User: What surface does this 70-residue minibinder cover on its target, a bacterial thioredoxin-like fold domain-containing protein?

Target: MTTHILFYRSIFCPRCALARRYLQQLASADSSIRIEEIDILLSPRRAWLDGIRMIPALKVDDQVLSGLHLSKSAIADFISRQKP

Starting binder: RKRELRREIFERMKEAARGDEERMDEYSFYFEVLGIAGSERLMEKFLKAFEENPNDVYDAYERALKEVMQ

Co-folded model of the target and the binder:
């Protein structure tokens, strides 16, 4: 029972780097979390079709969380809500 | 110069959209993606490809990206 998280980011995005660090911390503490990173510079069409309009962004199933300042608690709450 | 390239790209996008809000929204997304990448070479290649066929912004971006990554 794995929660699959899509993380949309670029390497030129400092707020994305912070969000990535939070995700890594959460995944290291919870083996049920699996993170796939999508680079919007390499895959802008996928991001657009997935409903992503800004980065950093997270998607689980059909739910999206995005914003300039994604706190660790906001990310953790979002993921917790998507667990079966 | 990147600022002049970005301005020219935006002007071409506005011209191609011709007031179509949905089309302009997609162009604006690619405009932001180009800004994040911050590559003058990518912007030059994109501008050339977009001017050749403004109806397919995805194809213009993909072609430009392939040239830069070679």
């Amino acid at each position: 029972m794995t929660t699959h998280i899509l993380f949309y980011r670029s390497i030129f995005c400092p707020r994305c780097a912070l969000a990535r660090r939070y995700l890594q911390q959460l995944a290291s503490a919870d083996s049920s979390i699996r993170i796939e990173e999508i680079d919007i510079l390499l895959s802008p069409r996928r991001a657009w079709l997935d409903g992503i309009r800004m980065i950093p962004a997270l998607k689980v199933d059909d739910q999206v969380l995005s914003g300039l300042h994604l706190s660790k608690s906001a990310i953790a709450d979002f993921i917790s809500r998507q667990k079966p | 110069r990147k600022r002049e390239l970005r301005r020219e790209i935006f002007e071409r996008m506005k011209e191609a959209a011709r007031g179509d809000e949905e089309r302009m929204d997609e162009y604006s997304f690619y405009f932001e993606v180009l800004g994040i990448a911050g590559s003058e070479r990518l912007m030059e290649k994109f501008l050339k490809a977009f001017e050749e066929n403004p109806n397919d912004v995805y194809d213009a971006y993909e072609r430009a990206l392939k040239e830069v990554m070679q």

Advisor: It covers a largely hydrophobic patch made of a target helix bearing P44, R45 and W48 and flanking loops bearing L41, L42, R53 and I55. The binder meets it with helices 2 and 4. All structures and binding effects described here are computed, not measured.

User: What does V33F/Y58G do to the binder?

Advisor: Binder V33, in helix 2, rests on target L41, and Y58, in helix 4, lies against target R45. Predicted affinity decreases sharply, so the starting design remains the baseline. No reliable bound arrangement emerges. Phenylalanine may crowd the interface, or glycine may cost a contact and loosen its helix.

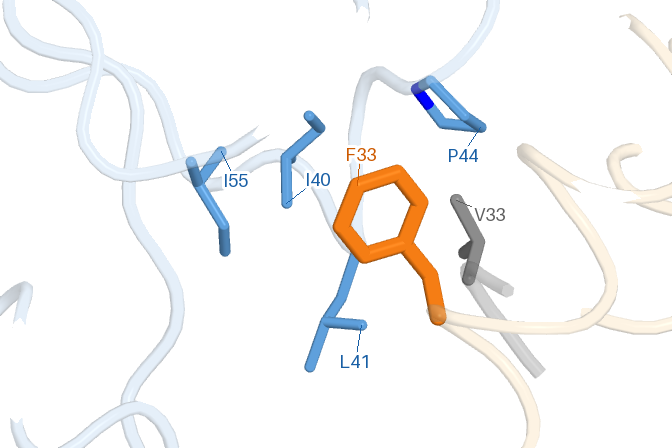
Binder V33F is shown near target I40, L41, P44 and I55, with the old side chain gray, the new one orange and target residues blue. Each close-up shows one of several predicted models, with close polar atoms joined by dashes; the description keeps to bonds found in a majority of the models.

User: What about E26Y/E32M?

Advisor: In helix 2, E26 touches target W48, while E32 has no lasting partner. The variant outperforms the start in silico and becomes the baseline. Y26 lies against W48, M32 reaches target M54, and binder F29 and V33 both pick up target I40. Less polar side chains probably suit this patch better than glutamates, though neither mutation can be credited alone.

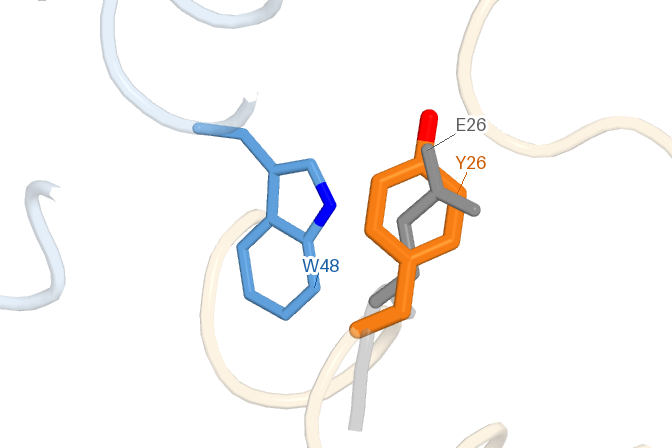
Binder E26Y is shown beside target W48.

User: And M32L?

Advisor: M32 contacts target M54. Leucine is predicted to be deleterious, so methionine stays. L32 only grazes target R53 and M54, and binder F29 and V33 lose target I40. The longer, unbranched methionine seems better able to reach this loop.

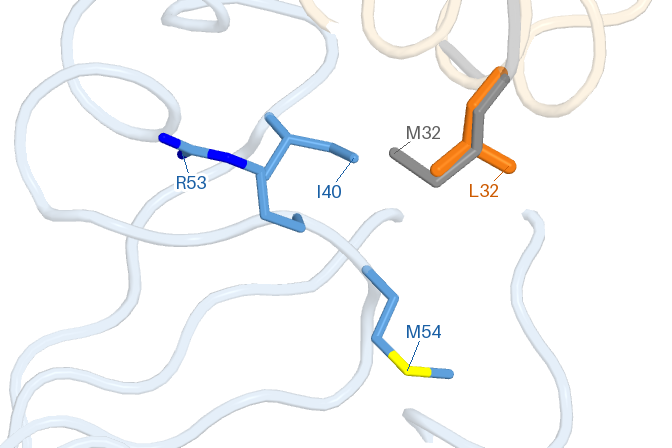
Binder M32L appears with target I40, R53 and M54.

User: How does D25W fare?

Advisor: D25, in helix 2, just brushes target W48. The mutation brings a large predicted loss and is dropped. The binder can no longer be placed with confidence, perhaps because the rim of the interface cannot accommodate a bulky indole here.

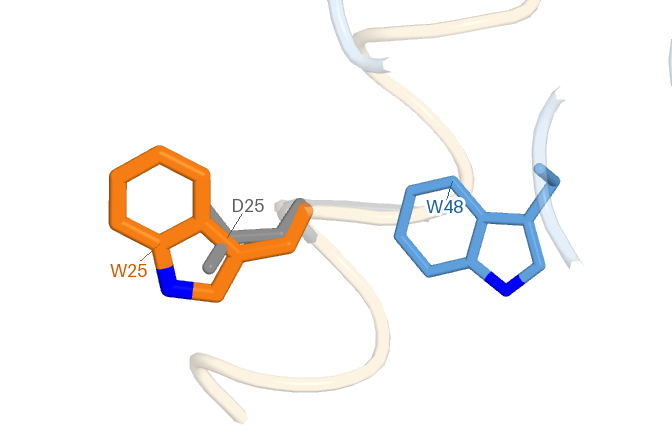
Binder D25W, overlaid on the earlier design's pose, is shown with target W48.

User: What happens with F29M/M32V?

Advisor: F29 sits among target I40, P44, W48 and R53, and M32 meets target M54. This pair underperforms badly in silico, leaving the baseline unchanged. There is no dependable complex to inspect. Losing the central ring could be responsible, as could valine's short reach and weaker preference for helices.

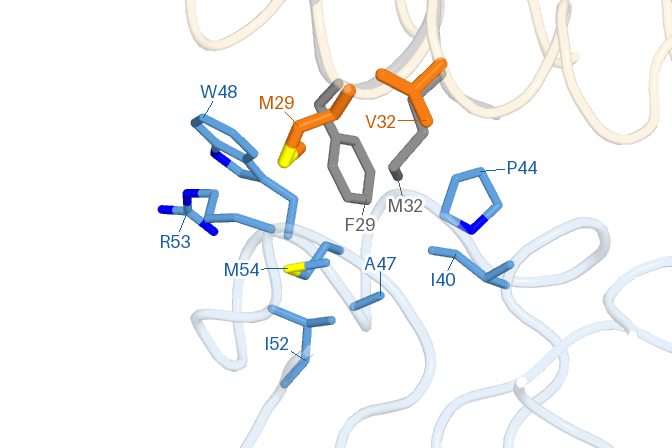
Binder F29M/M32V, overlaid on the earlier design's pose, is shown with target residues including I40, P44, W48, R53 and M54.

User: What about Y30G/Y61F?

Advisor: Y30, in helix 2, and Y61, in helix 4, both lean on target P44, and Y61 hydrogen-bonds to the backbone of target L41. Predicted affinity decreases steeply, and both tyrosines stay. The binding geometry becomes uncertain. Glycine removes a ring and phenylalanine removes a hydrogen-bonding hydroxyl, so either could contribute.

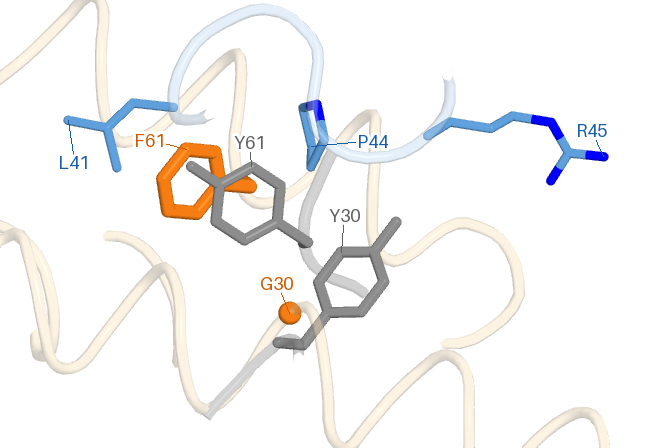
Binder Y30G/Y61F appears with target L41, P44 and R45.

User: And D25K/E62K?

Advisor: D25 lies at the fringe of target W48, and E62, in helix 4, makes no consistent target contact. The result is a predicted gain, and both lysines join the baseline. K25 still only skims W48 and K62 finds no steady partner, so contacts do not explain it. One possibility is a better charge balance within the binder.

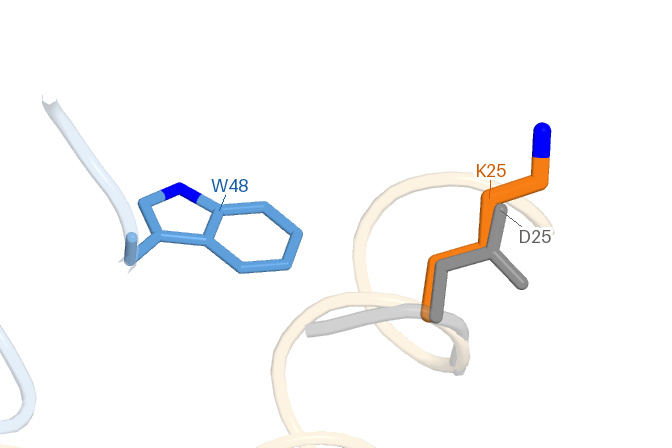
Binder D25K is shown beside target W48.

User: What does F29R do?

Advisor: F29 nestles between target I40, P44, W48 and R53. Arginine is predicted to be strongly deleterious and is not kept. R29 retains W48 but brings its positive charge near target R45, and the binder shifts. Its Y26 leaves W48, M32 trades target M54 for W48, and I36 trades target L41 for R53. Charge repulsion and the missing ring probably both unsettle the fit.

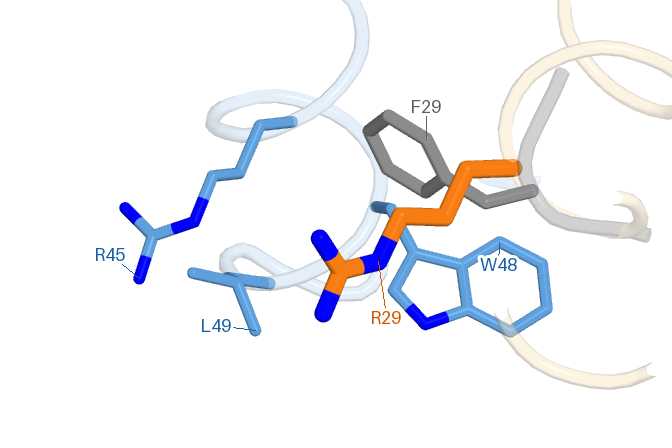
Binder F29R is shown with target R45, W48 and L49, with the old binder overlaid on the new pose.

User: How about Y58H?

Advisor: Y58 lies along target R45. Predicted affinity increases, making this variant the baseline. H58 keeps the same partner, so the contacts offer no clear reason. A smaller polar ring may simply sit more comfortably beside the arginine.

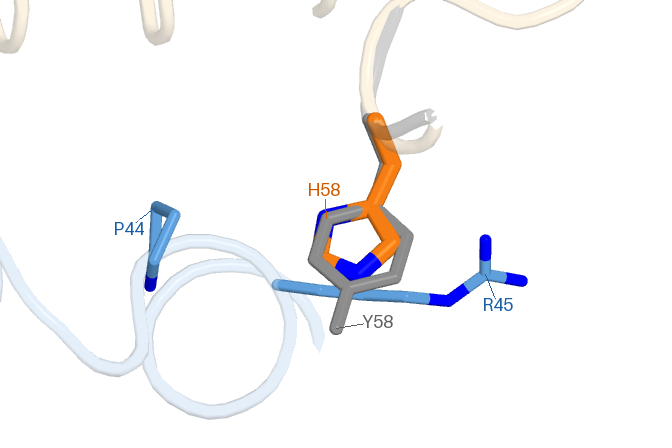
Binder Y58H appears with target P44 and R45.

User: What comes of Y30W?

Advisor: Y30 rests against target P44. Tryptophan underperforms by a wide margin in silico, so tyrosine remains. W30 keeps P44 and adds target R45, but binder V33 loses target L41. The larger ring may disturb neighboring packing, a reminder that an added contact need not help.

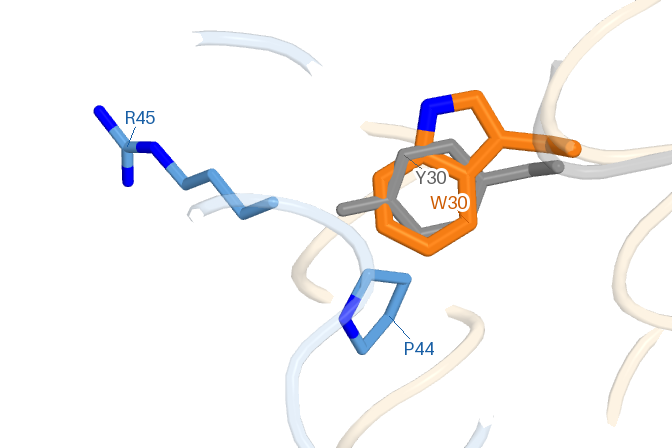
Binder Y30W is shown with target P44 and R45.

User: And F29W/V33F?

Advisor: F29 touches target I40, P44, W48 and R53, while V33 touches target I40, L41 and P44. A large predicted loss follows, and the baseline holds. W29 gains target I52 and a hydrogen bond to the P44 backbone but gives up I40, and F33 keeps valine's partners. Binder M32 loses target M54, and I36 leaves target L41 and I55 for F12. Extra bulk at the center seems to displace the surrounding contacts.

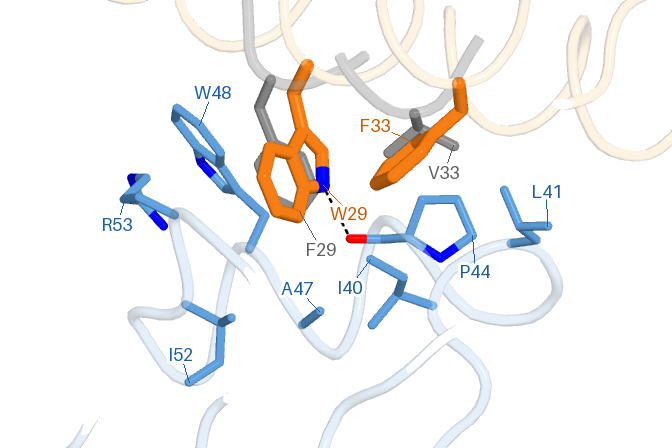
Binder F29W/V33F appears with target residues including I40, L41, P44, W48, I52 and R53.

User: What does I36M/H58M do?

Advisor: I36, in helix 2, bridges target L41 and I55, and H58 meets target R45. Together the mutations are predicted to be highly deleterious, and neither is kept. M58 still meets R45, but M36 holds only I55, and binder F29 and V33 lose target I40. Branched isoleucine may fill the space between the loops better, although its effect is not isolated.

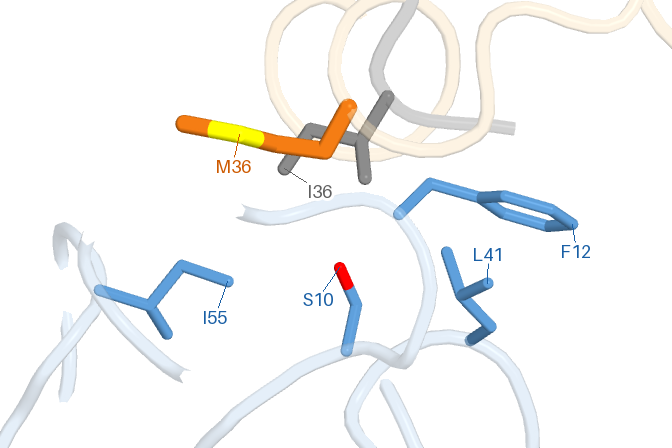
Binder I36M is shown with target S10, F12, L41 and I55.

User: How does Y30L/Y61F fare?

Advisor: Both tyrosines touch target P44, with Y61 also bonded to the target L41 backbone. Predicted affinity decreases greatly, so the baseline stands. L30 and F61 still reach P44, but the hydrogen bond is gone. Binder F29, M32 and I36 lose target I40, M54 and L41, respectively, while binder K25, Y26 and I36 settle against target W48, R45 and F12. The hydrogen bond may help align the binder, though the change at position 30 could also account for the loss.

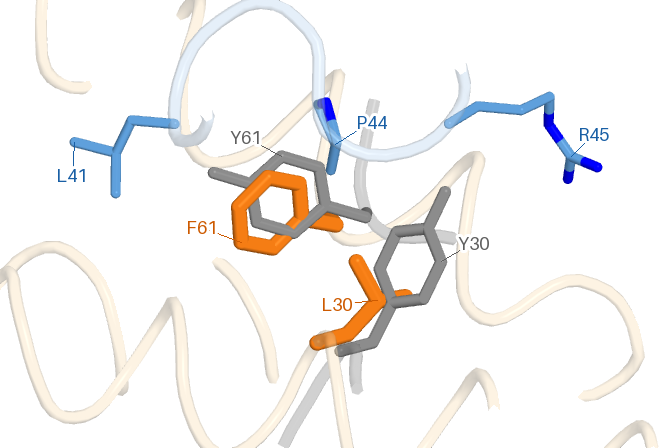
Binder Y30L/Y61F appears with target L41, P44 and R45.

User: What about Y30Q?

Advisor: Y30 covers part of target P44. Glutamine underperforms severely in silico and is discarded. No trustworthy placement results. A flexible polar side chain is probably a poor substitute for an aromatic face against proline.

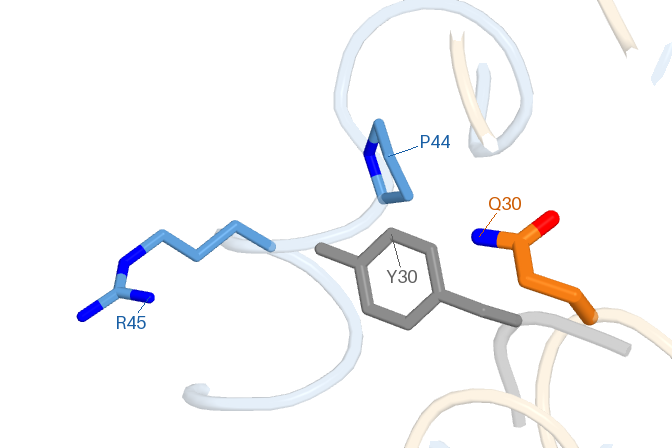
Binder Y30Q is shown with target P44 and R45.

User: And A37L/H58Q?

Advisor: A37, in helix 2, abuts target L41, and H58 lies against target R45. The pair gives a large predicted loss and is not carried forward. The modelled complex is too uncertain to read. Leucine may overfill a tight space, or glutamine may lack the flat surface that suits R45.

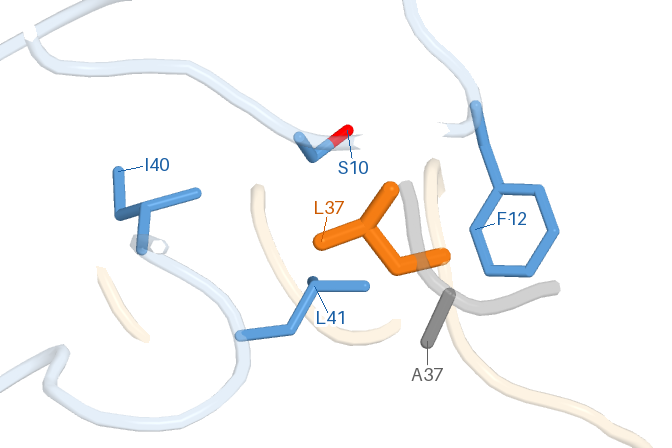
Binder A37L, overlaid on the earlier design's pose, appears with target S10, F12, I40 and L41.

User: What happens with R3M?

Advisor: R3, in helix 1, has no stable contact with the target. The mutation is predicted to be neutral, and the baseline keeps arginine. M3 makes no lasting contact either, which fits a position away from the interface.

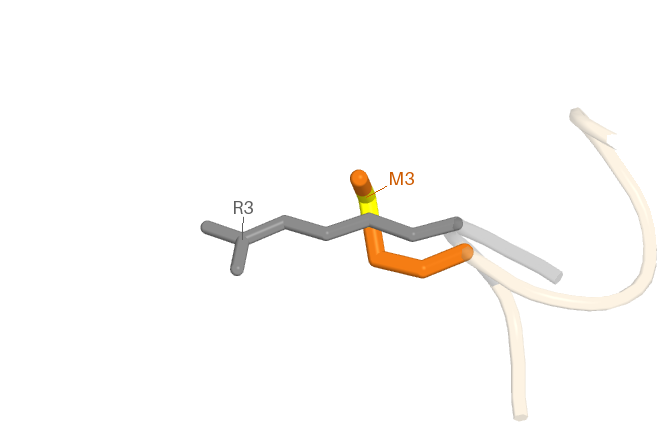
Binder R3M is shown with no target residue close enough to draw.

User: Which design comes out best overall?

Advisor: The one carrying D25K/E26Y/E32M/Y58H/E62K. It far outperforms the start in silico, and its interface is predicted with confidence.

Final binder: RKRELRREIFERMKEAARGDEERMKYYSFYFMVLGIAGSERLMEKFLKAFEENPNDVHDAYKRALKEVMQ

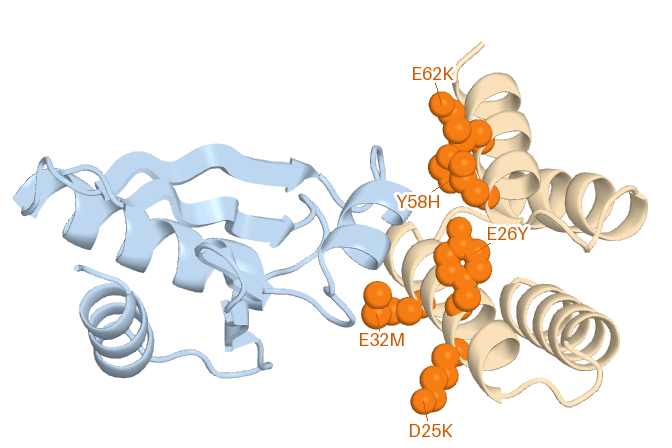
The whole final complex is shown with the target pale blue, the binder pale orange and side chains that differ from the start as orange spheres.

User: What does this target want from a binder?

Advisor: The predictions favor a closely fitted hydrophobic face on helix 2. At its center, binder F29 sits among target I40, P44, W48 and R53, and Y30 rests on P44, where both tryptophan and glutamine do far worse. Compact aliphatic side chains at binder V33, I36 and A37 cover target L41, though the evidence for each comes from paired mutations. Toward the edge, the favored combination puts Y26 against target W48 and a long, flexible M32 against target M54.

On helix 4, the predictions favor histidine over tyrosine at position 58 beside target R45, and they retain Y61 with its hydrogen bond to the target L41 backbone. Binder K25 and K62 help as a pair, for reasons the contacts leave open.

They argue against extra bulk in the center, tryptophan at binder position 25, positive charge at position 29 and, less certainly, glycine in the contacting helices. New contacts are a poor trade when the binder gives up its modelled hold on target I40, L41 or M54 to make them.